# Design review: a nanobody against a MerR family transcriptional regulator

The target is a MerR family transcriptional regulator from Dermacoccaceae, possibly one domain of it. Proteins of this family typically bind DNA through a helix-turn-helix domain. The binder is a nanobody of 120 residues, and numbering is sequential along each chain rather than following an antibody scheme.

Target sequence: MSGIQHRTIADVVPVFGVSTKTIRNYIKQGIIPQPPVVTYGLRDVSVFPDDYIEESKRRLRERRNGTDGDG

Starting design: QVQLQESGGGLVQAGGSLRLSCAASGSVPSINKMGWYRQAPGKEREFVAGINRAGTPDYADSVKGRFTISRDNDTVYLQMNSLKPEDTAVYYCAASVRRPGAPPDTTLYWGQGTQVTVSS

Co-folded model of the target and the binder:
């Protein structure tokens, strides 16, 4: 399913449970990684594939107060 | 803060040619790429051609070999040859500006559009 292989920042608001402003701050501050970029015509658009989302969620859990999650 | 002024649209017979122009003003140094989209009635706006500051063009498959984009500073041109009825659309000039901050996505500014009609 190529459903689309290109989630944008708006598409991941419900995934992260925070606003686009907060997601942008997390990226700017290095809390979550820079997303990959895809070009659509004249637009460069950041996209959020599953592996990026999984890594970002892992970083956010670790930041939330280092409670040892059994890894 | 970018304003775009298109010109050059009109009515032309199939197989004919038109040249579109678009001049940018306002925050011109912030423009990344310039180019053209088009929208036919009942269809979504689609990318036609773009060109970066270095002069590297990019084209939709449907127009490759027939359309040529060029750029002189802050004016972009689209030479449209071998026009077909399916090229009939409103053509919009667009300029991309890199959004400040993270991630470094781009925002488009749009012209008002110019009609191109290709008759059989």
């Amino acid at each position: 399913m190529s459903g689309i292989q290109h989630r944008t920042i708006a598409d991941v608001v419900p995934v992260f449970g925070v606003s686009t402003k907060t997601i942008r701050n997390y990226i700017k501050q290095g809390i979550i990684p820079q997303p990959p970029v895809v070009t659509y015509g004249l637009r460069d658009v950041s996209v959020f594939p599953d592996d990026y989302i999984e890594e970002s969620k892992r970083r956010l859990r670790e930041r939330r107060n280092g409670t040892d999650g059994d890894g | 803060q970018v304003q775009l002024q298109e010109s050059g649209g009109g009515l032309v017979q199939a197989g004919g040619s038109l040249r579109l122009s678009c001049a940018a003003s306002g925050s011109v140094p912030s423009i990344n790429k310039m180019g053209w989209y088009r929208q036919a009635p009942g269809k979504e706006r689609e990318f036609v051609a773009g060109i970066n500051r270095a002069g590297t063009p990019d084209y939709a498959d449907s127009v490759k070999g027939r359309f040529t984009i060029s750029r002189d500073n802050d004016t972009v041109y689209l030479q449209m040859n071998s026009l077909k009825p399916e090229d009939t659309a409103v053509y919009y000039c667009a300029a991309s500006v890199r959004r400040p901050g993270a991630p470094p996505d781009t925002t488009l500014y749009w012209g008002q559009g110019t009609q191109v009609t290709v008759s059989s």

All structures and binding outcomes below are computed predictions, not laboratory measurements.

The starting design sits on a patch made of target helix residues Arg24, Ile27 and Lys28, the strand residues around Val37 to Ser46, and the loop residues Gln34, Gly41 and Leu42. From CDR1, binder Lys33 forms a salt bridge with target Asp44 and packs on Leu42. Framework residues Tyr37 and Phe47 also cover Leu42, and the Tyr37 side chain hydrogen-bonds to its backbone. CDR3 supplies the rest. Ser96 and Leu108 lie against Leu42, Arg98 pairs with Asp44, and Arg99 lies beside target Arg24. Ala102 and Pro103 rest on the helix, Asp105 meets Val45 and Ser46, and Thr106 pairs backbone to backbone with Asp44. This design is the first template; each mutant is compared with the template current at that point.

**Mutant 1.** The replacements are R99I and P103G, both in CDR3. Together they outperform the template in silico. Arg99 sits against target Arg24, a like charge, while Pro103 packs on Arg24, Ile27, Pro35 and Ser46. Neither Ile99 nor Gly103 keeps a steady contact, but Ala102 now packs on Arg24 and Pro104 on Val37. The salt bridge from Arg98 to Asp44 is lost. Relief of the repulsion between the two arginines probably helps, though the pair is not separated here. Both replacements enter the template.

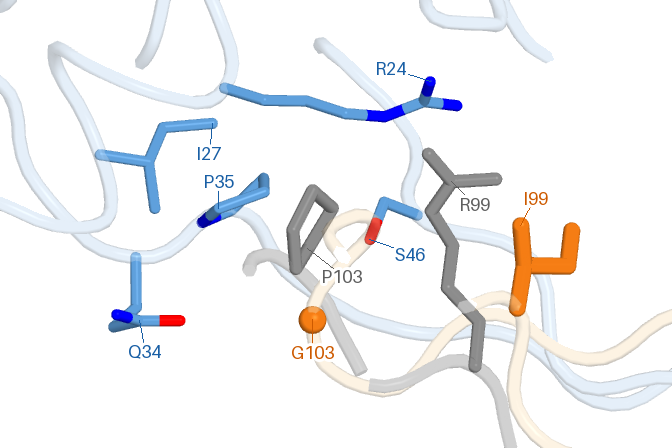
Close-up of R99I and P103G, with the old side chains gray, the new ones orange and target residues Arg24, Ile27, Gln34, Pro35 and Ser46 blue. Here and below, any dashes link polar atoms that lie close in one sampled model; only those that persist from model to model count as bonds in the text.

**Mutant 2.** N32S in CDR1 is combined with T106V in CDR3. This mutant is less likely to bind, by the model. Asn32 only grazes target Asp44, and Ser32 has no steady contact. Thr106 matters more in the template: its backbone pairs with Asp44 and bonds to Arg43, and its side chain bonds to the Asp44 backbone. Val106 merely packs on Arg43. A nonpolar valine side chain cannot replace the threonine hydrogen bond, which may explain part of the loss. The template stands.

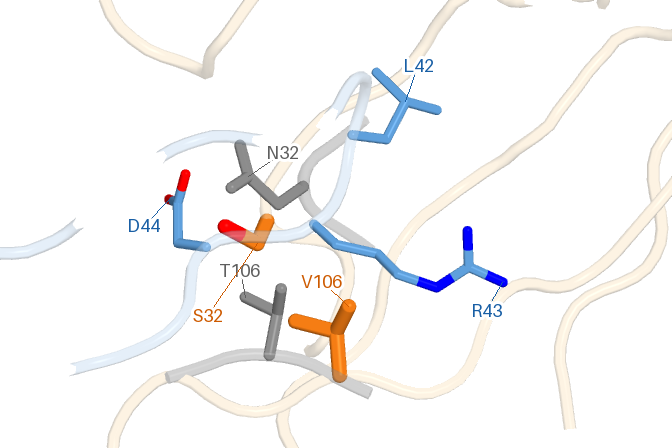
Close-up of N32S and T106V near target residues Leu42, Arg43 and Asp44.

**Mutant 3.** G35T in CDR1 is paired with L108Q in CDR3. The predicted loss is large, and the model no longer settles on a reliable placement. In the template, Gly35 lies at the edge of target Leu42, while Leu108 packs on Leu42 and Arg43. Exchanging leucine for polar glutamine plausibly suits this greasy contact poorly, but the added bulk at position 35 could be just as responsible. The template is unchanged.

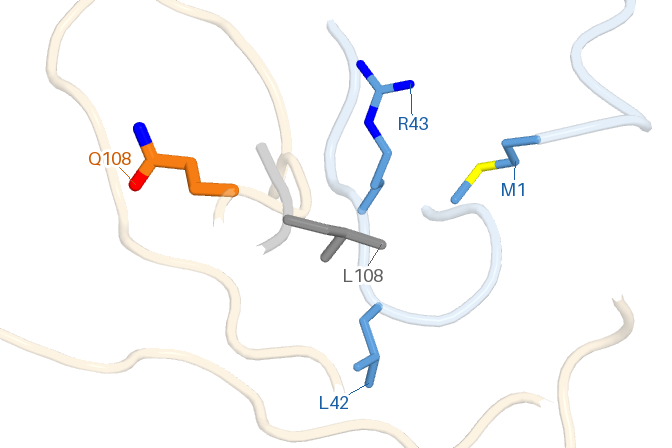
Close-up of L108Q, laid onto the earlier design's pose, near target residues Met1, Leu42 and Arg43.

**Mutant 4.** D58R is a single replacement in CDR2. It is more likely to bind, by the model. Asp58 has no steady contact with the target, whereas the Arg58 side chain hydrogen-bonds to the backbone of target Gly41. The longer side chain presumably reaches a partner that aspartate does not. Arg58 is carried forward.

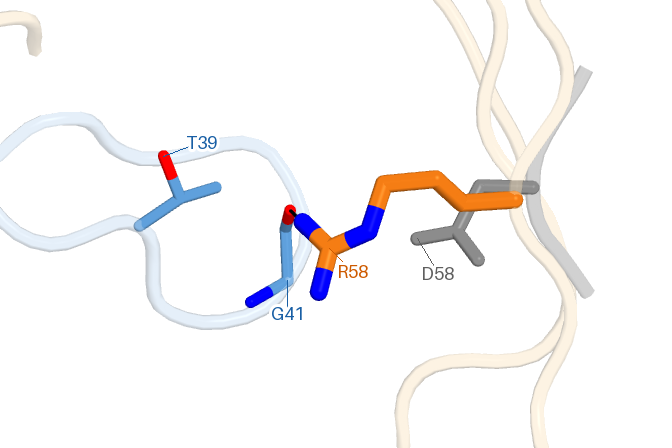
Close-up of D58R near target residues Thr39 and Gly41.

**Mutant 5.** G50V in CDR2 and L108Y in CDR3 are tried together. The pair falls far behind the template in the predictions, again without a dependable placement. Gly50 just brushes target Leu42, and Leu108 packs on Leu42 and Arg43. Both new side chains are larger, so crowding around Leu42 is a reasonable suspicion, but the test cannot say which one does the damage. Neither is kept.

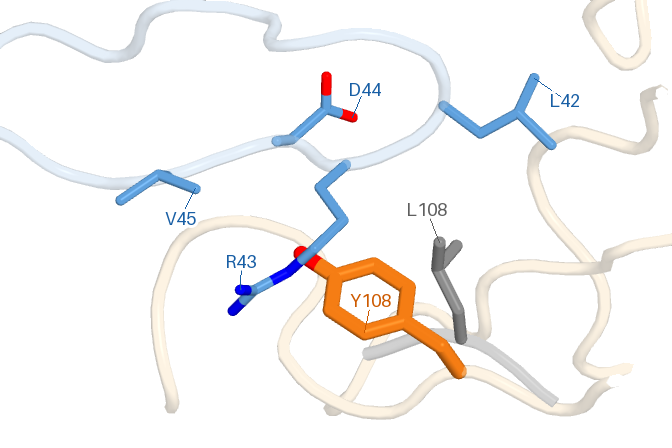
Close-up of L108Y, laid onto the earlier design's pose, near target residues Leu42, Arg43, Asp44 and Val45.

**Mutant 6.** T106Q changes one CDR3 residue. It underperforms the template by a wide margin in silico. Gln106 still hydrogen-bonds to target Asp44 and packs on it, but the backbone pairing with Asp44 and the backbone bond to Arg43 disappear. Nearby, Ala102 leaves Arg24, and Asp105 loses Val45 and its bond to the Ser46 backbone. The larger glutamine side chain probably disturbs how this stretch of CDR3 lies along the target strand. Thr106 stays.

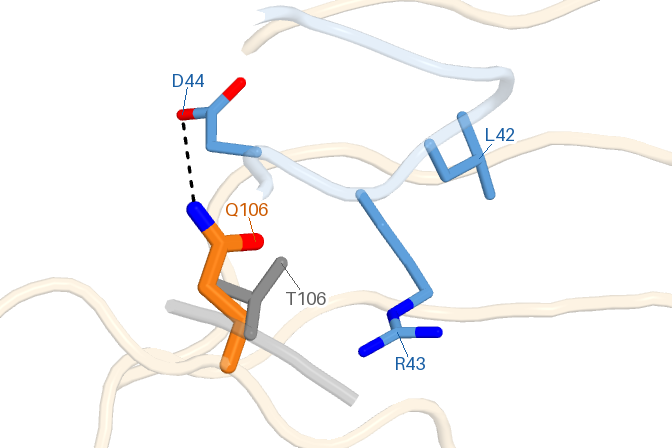
Close-up of T106Q near target residues Leu42, Arg43 and Asp44.

**Mutant 7.** R98P, also in CDR3, is tested alone. The prediction is essentially level with the template. Arg98 bonds with target Asp44 in the starting design, but it has no steady contact in the current template, and Pro98 has none either. With no contact to lose, a neutral result is unsurprising. The template keeps Arg98.

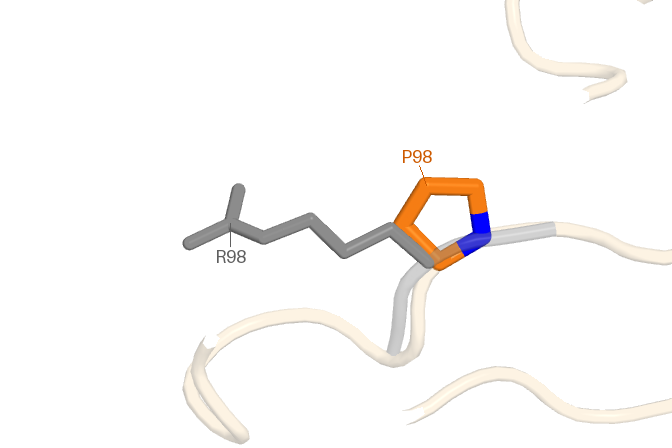
Close-up of R98P, with no target residue close enough to be drawn.

**Mutant 8.** K33I replaces a CDR1 lysine. The model predicts a loss. Lys33 forms a salt bridge with target Asp44; Ile33 makes only marginal contact with Leu42. An uncharged side chain cannot answer the acid, which is the likely reason. Lys33 remains in the template.

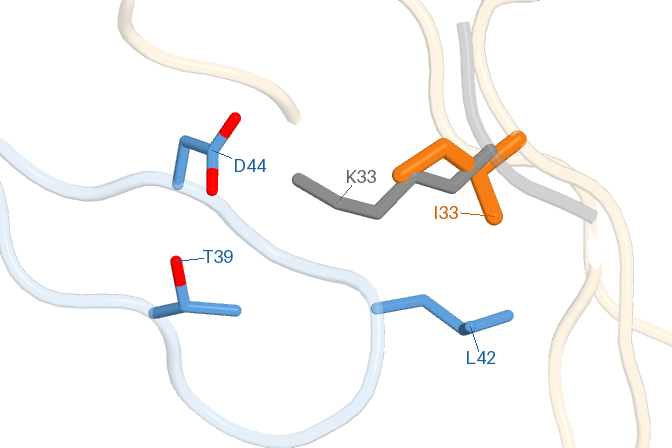
Close-up of K33I near target residues Thr39, Leu42 and Asp44.

**Mutant 9.** K33S in CDR1 is joined by T106M in CDR3. Binding is predicted to be much weaker than for the template. Ser33 gives up the salt bridge with target Asp44 and only skims Leu42. Met106 packs on Arg43 and Asp44 but loses the hydrogen bonds that Thr106 makes there, and Asp105 no longer packs on Val45. The lost charge pair and the lost hydrogen bonds are both plausible causes, and their shares cannot be divided. Neither replacement is adopted.

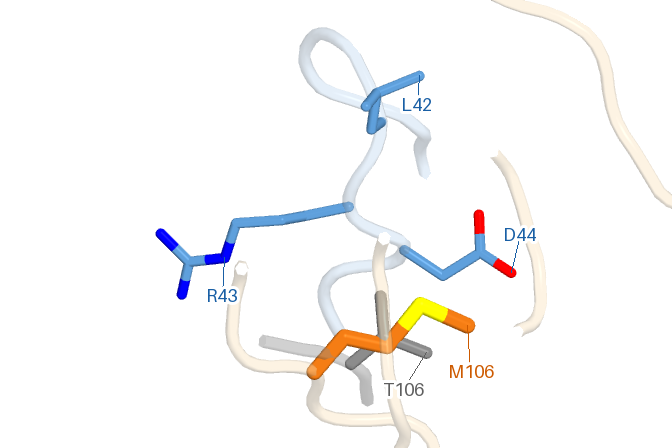
Close-up of T106M near target residues Leu42, Arg43 and Asp44.

**Mutant 10.** G101D places an acid in CDR3. It scarcely moves the prediction in either direction. Gly101 and Asp101 both do no more than touch the edge of target Arg24. The opposite charges might have been expected to attract, but no salt bridge appears, which fits the flat result. Gly101 is retained.

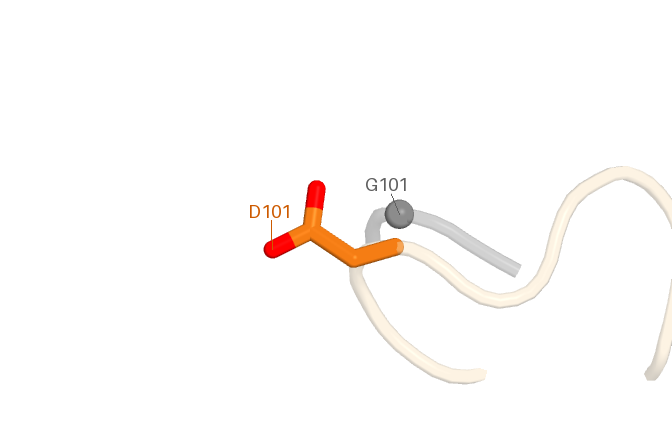
Close-up of G101D, with no target residue close enough to be drawn.

**Mutant 11.** P104G is a CDR3 replacement. It is less likely to bind, by the model. Pro104 packs on target Val37, while Gly104 makes only slight contact with Val37, Asp44 and Ser46. Glycine has no side chain with which to cover the surface, so the loss probably reflects that missing contact. Pro104 stays for now.

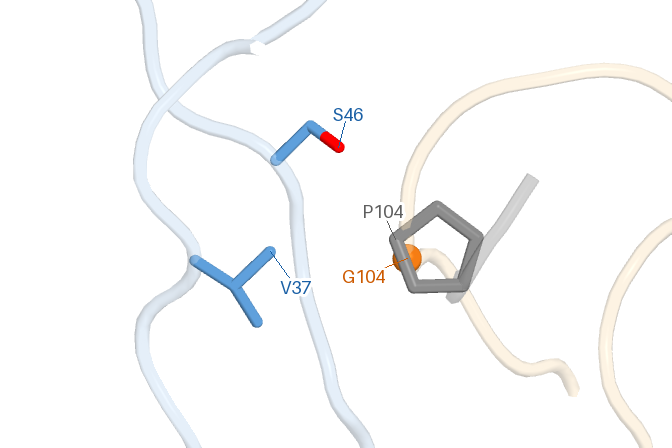
Close-up of P104G near target residues Val37 and Ser46.

**Mutant 12.** K33V and G35F both fall in CDR1. The mutant fares far worse than the template in the predictions, and its placement is unreliable. Val33 cannot make the salt bridge that Lys33 forms with target Asp44, and Phe35 puts a large aromatic ring where glycine only touches Leu42. Either change could be harmful, and this mutant does not separate them. Both are dropped.

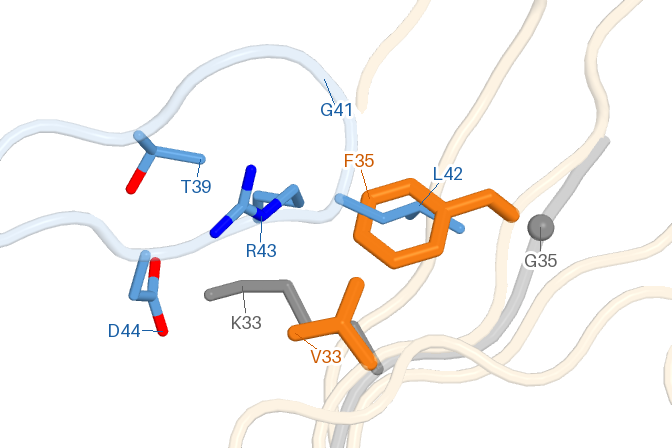
Close-up of K33V and G35F, laid onto the earlier design's pose, near target residues Thr39, Gly41, Leu42, Arg43 and Asp44.

**Mutant 13.** A102G and P104K are made together in CDR3. The result is a predicted gain. Ala102 packs on target Arg24, whereas Gly102 forms backbone hydrogen bonds with it. Pro104 packs on Val37, whereas Lys104 packs on Gln34. Ser96 loses Leu42, and Asp105 loses its bond to the Ser46 backbone. The small glycine may let the backbone come close to Arg24, but the credit belongs to the pair. Both replacements join the template.

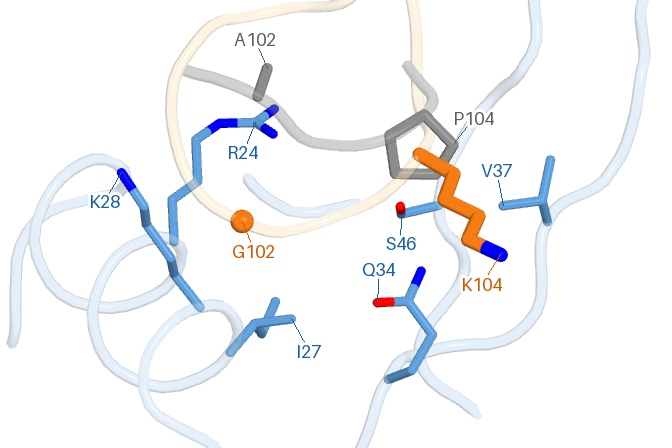
Close-up of A102G and P104K near target residues Arg24, Ile27, Lys28, Gln34, Val37 and Ser46.

**Mutant 14.** G55D lies in CDR2. A large predicted loss follows. Neither Gly55 nor Asp55 has a steady contact with the target. Elsewhere, Asn32 gains a hydrogen bond to Asp44 and Ser96 regains Leu42, while Gly102 loses its backbone pairing with Arg24. The contacts do not account for a drop of this size. Gly55 is kept.

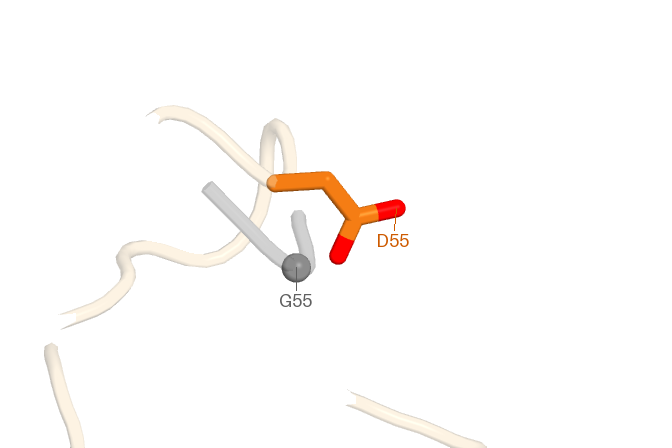
Close-up of G55D, with no target residue close enough to be drawn.

**Mutant 15.** G102D tests an acid at the CDR3 position facing target Arg24. The model ranks it far below the template. Asp102 does form a salt bridge with Arg24 and packs on Arg24 and Lys28. However, the backbone bonds from Gly102 vanish, and so does the salt bridge from Asp105 to the same arginine. The new acid seems to displace existing partners of Arg24 rather than add to them. Gly102 remains.

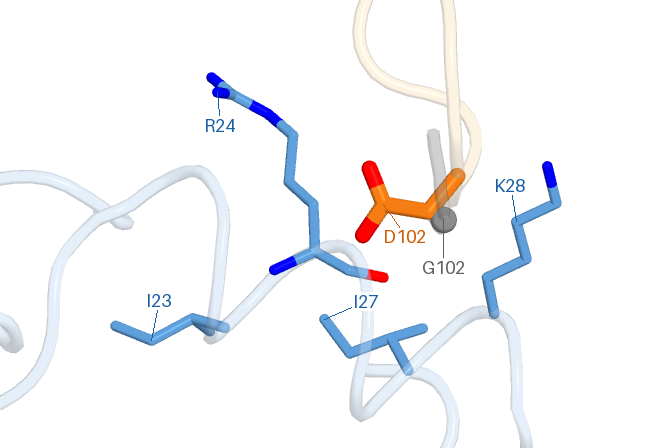
Close-up of G102D near target residues Ile23, Arg24, Ile27 and Lys28.

**Mutant 16.** G35T now appears alone in CDR1. It is far less likely to bind, by the model, and no trustworthy placement emerges. Gly35 only just meets target Leu42, so little direct contact is at stake. The more likely problem is the extra bulk of threonine. The replacement is rejected.

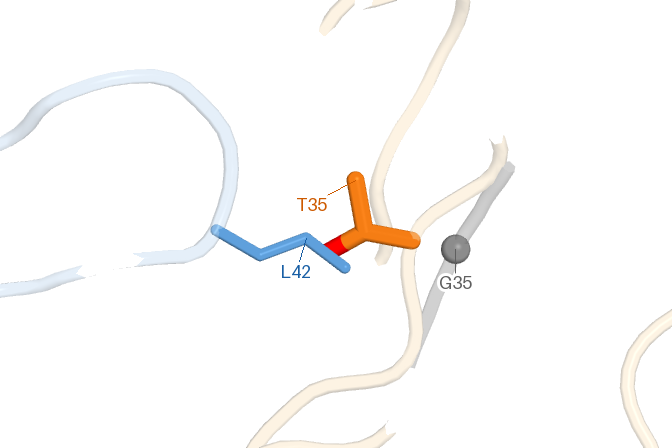
Close-up of G35T, laid onto the earlier design's pose, near target residue Leu42.

**Mutant 17.** G101N is another single CDR3 replacement. It underperforms the template in silico. Gly101 lightly touches target Arg24 and Lys28; Asn101 touches only Arg24. Ser96, Asp105 and Thr106 each gain a contact, but Gly102 loses its backbone pairing with Arg24. That lost pairing may outweigh the gains, though the evidence is mixed. Gly101 stays.

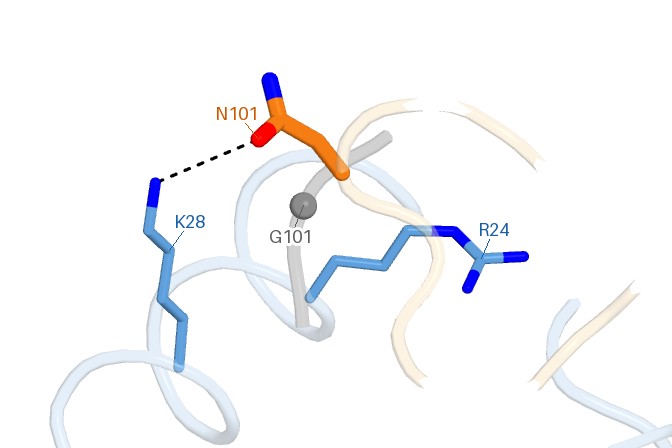
Close-up of G101N near target residues Arg24 and Lys28.

**Mutant 18.** V28T is a replacement in CDR1. It is more likely to bind, by the model. Neither Val28 nor Thr28 has a steady contact with the target, and no other contact changes, so the interface offers no explanation. Thr28 is taken into the template.

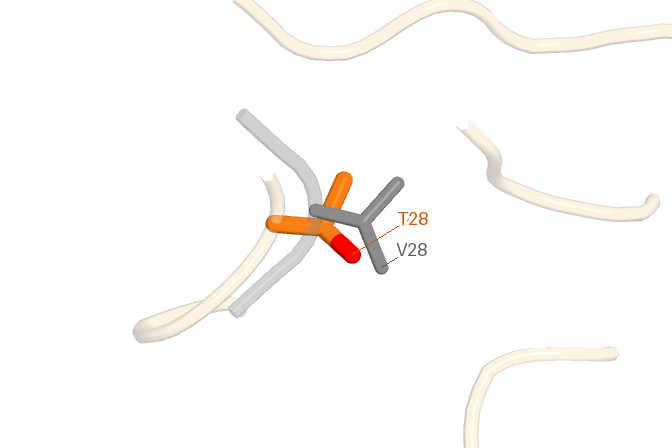
Close-up of V28T, with no target residue close enough to be drawn.

Mutant 18 is the best design overall, and its predicted advantage over the starting design is large. It carries V28T, D58R, R99I, A102G, P103G and P104K.

Final design: QVQLQESGGGLVQAGGSLRLSCAASGSTPSINKMGWYRQAPGKEREFVAGINRAGTPRYADSVKGRFTISRDNDTVYLQMNSLKPEDTAVYYCAASVRIPGGGKDTTLYWGQGTQVTVSS

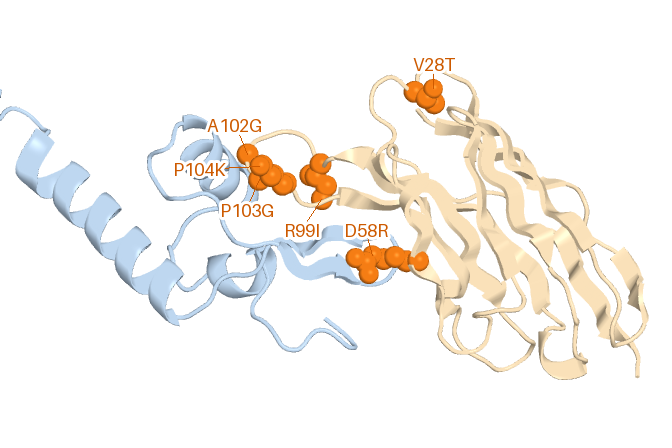
The whole final complex, with the target pale blue, the binder pale orange and the side chains that differ from the start as orange spheres.

## What this target wants from a binder

The predictions favor a positive charge at position 33 facing target Asp44: isoleucine there costs binding, and serine and valine appear only in mutants that fare far worse. They favor threonine at 106, where valine, glutamine and methionine all lose backbone pairing with Asp44, although only glutamine is tested alone. Around target Leu42, Tyr37, Phe47 and Leu108 provide the cover. Leu108 is best kept, with the caution that both of its replacements come with a second change.

Near target Arg24, the predictions favor glycine at 102 and an acid at 105, with no arginine at 99. A second acid at 102 is harmful. Position 104 needs a side chain that makes contact: proline and lysine both serve, while glycine does not. Arginine at 58 is worth keeping for its bond to Gly41.

What to avoid is bulk at position 35, where threonine alone is enough to spoil the prediction, and aspartate at 55, for reasons the contacts leave open. Position 98 tolerates proline, and 101 accepts aspartate but not asparagine. The benefit of Thr28 is also unexplained, so it is the lesson to lean on least.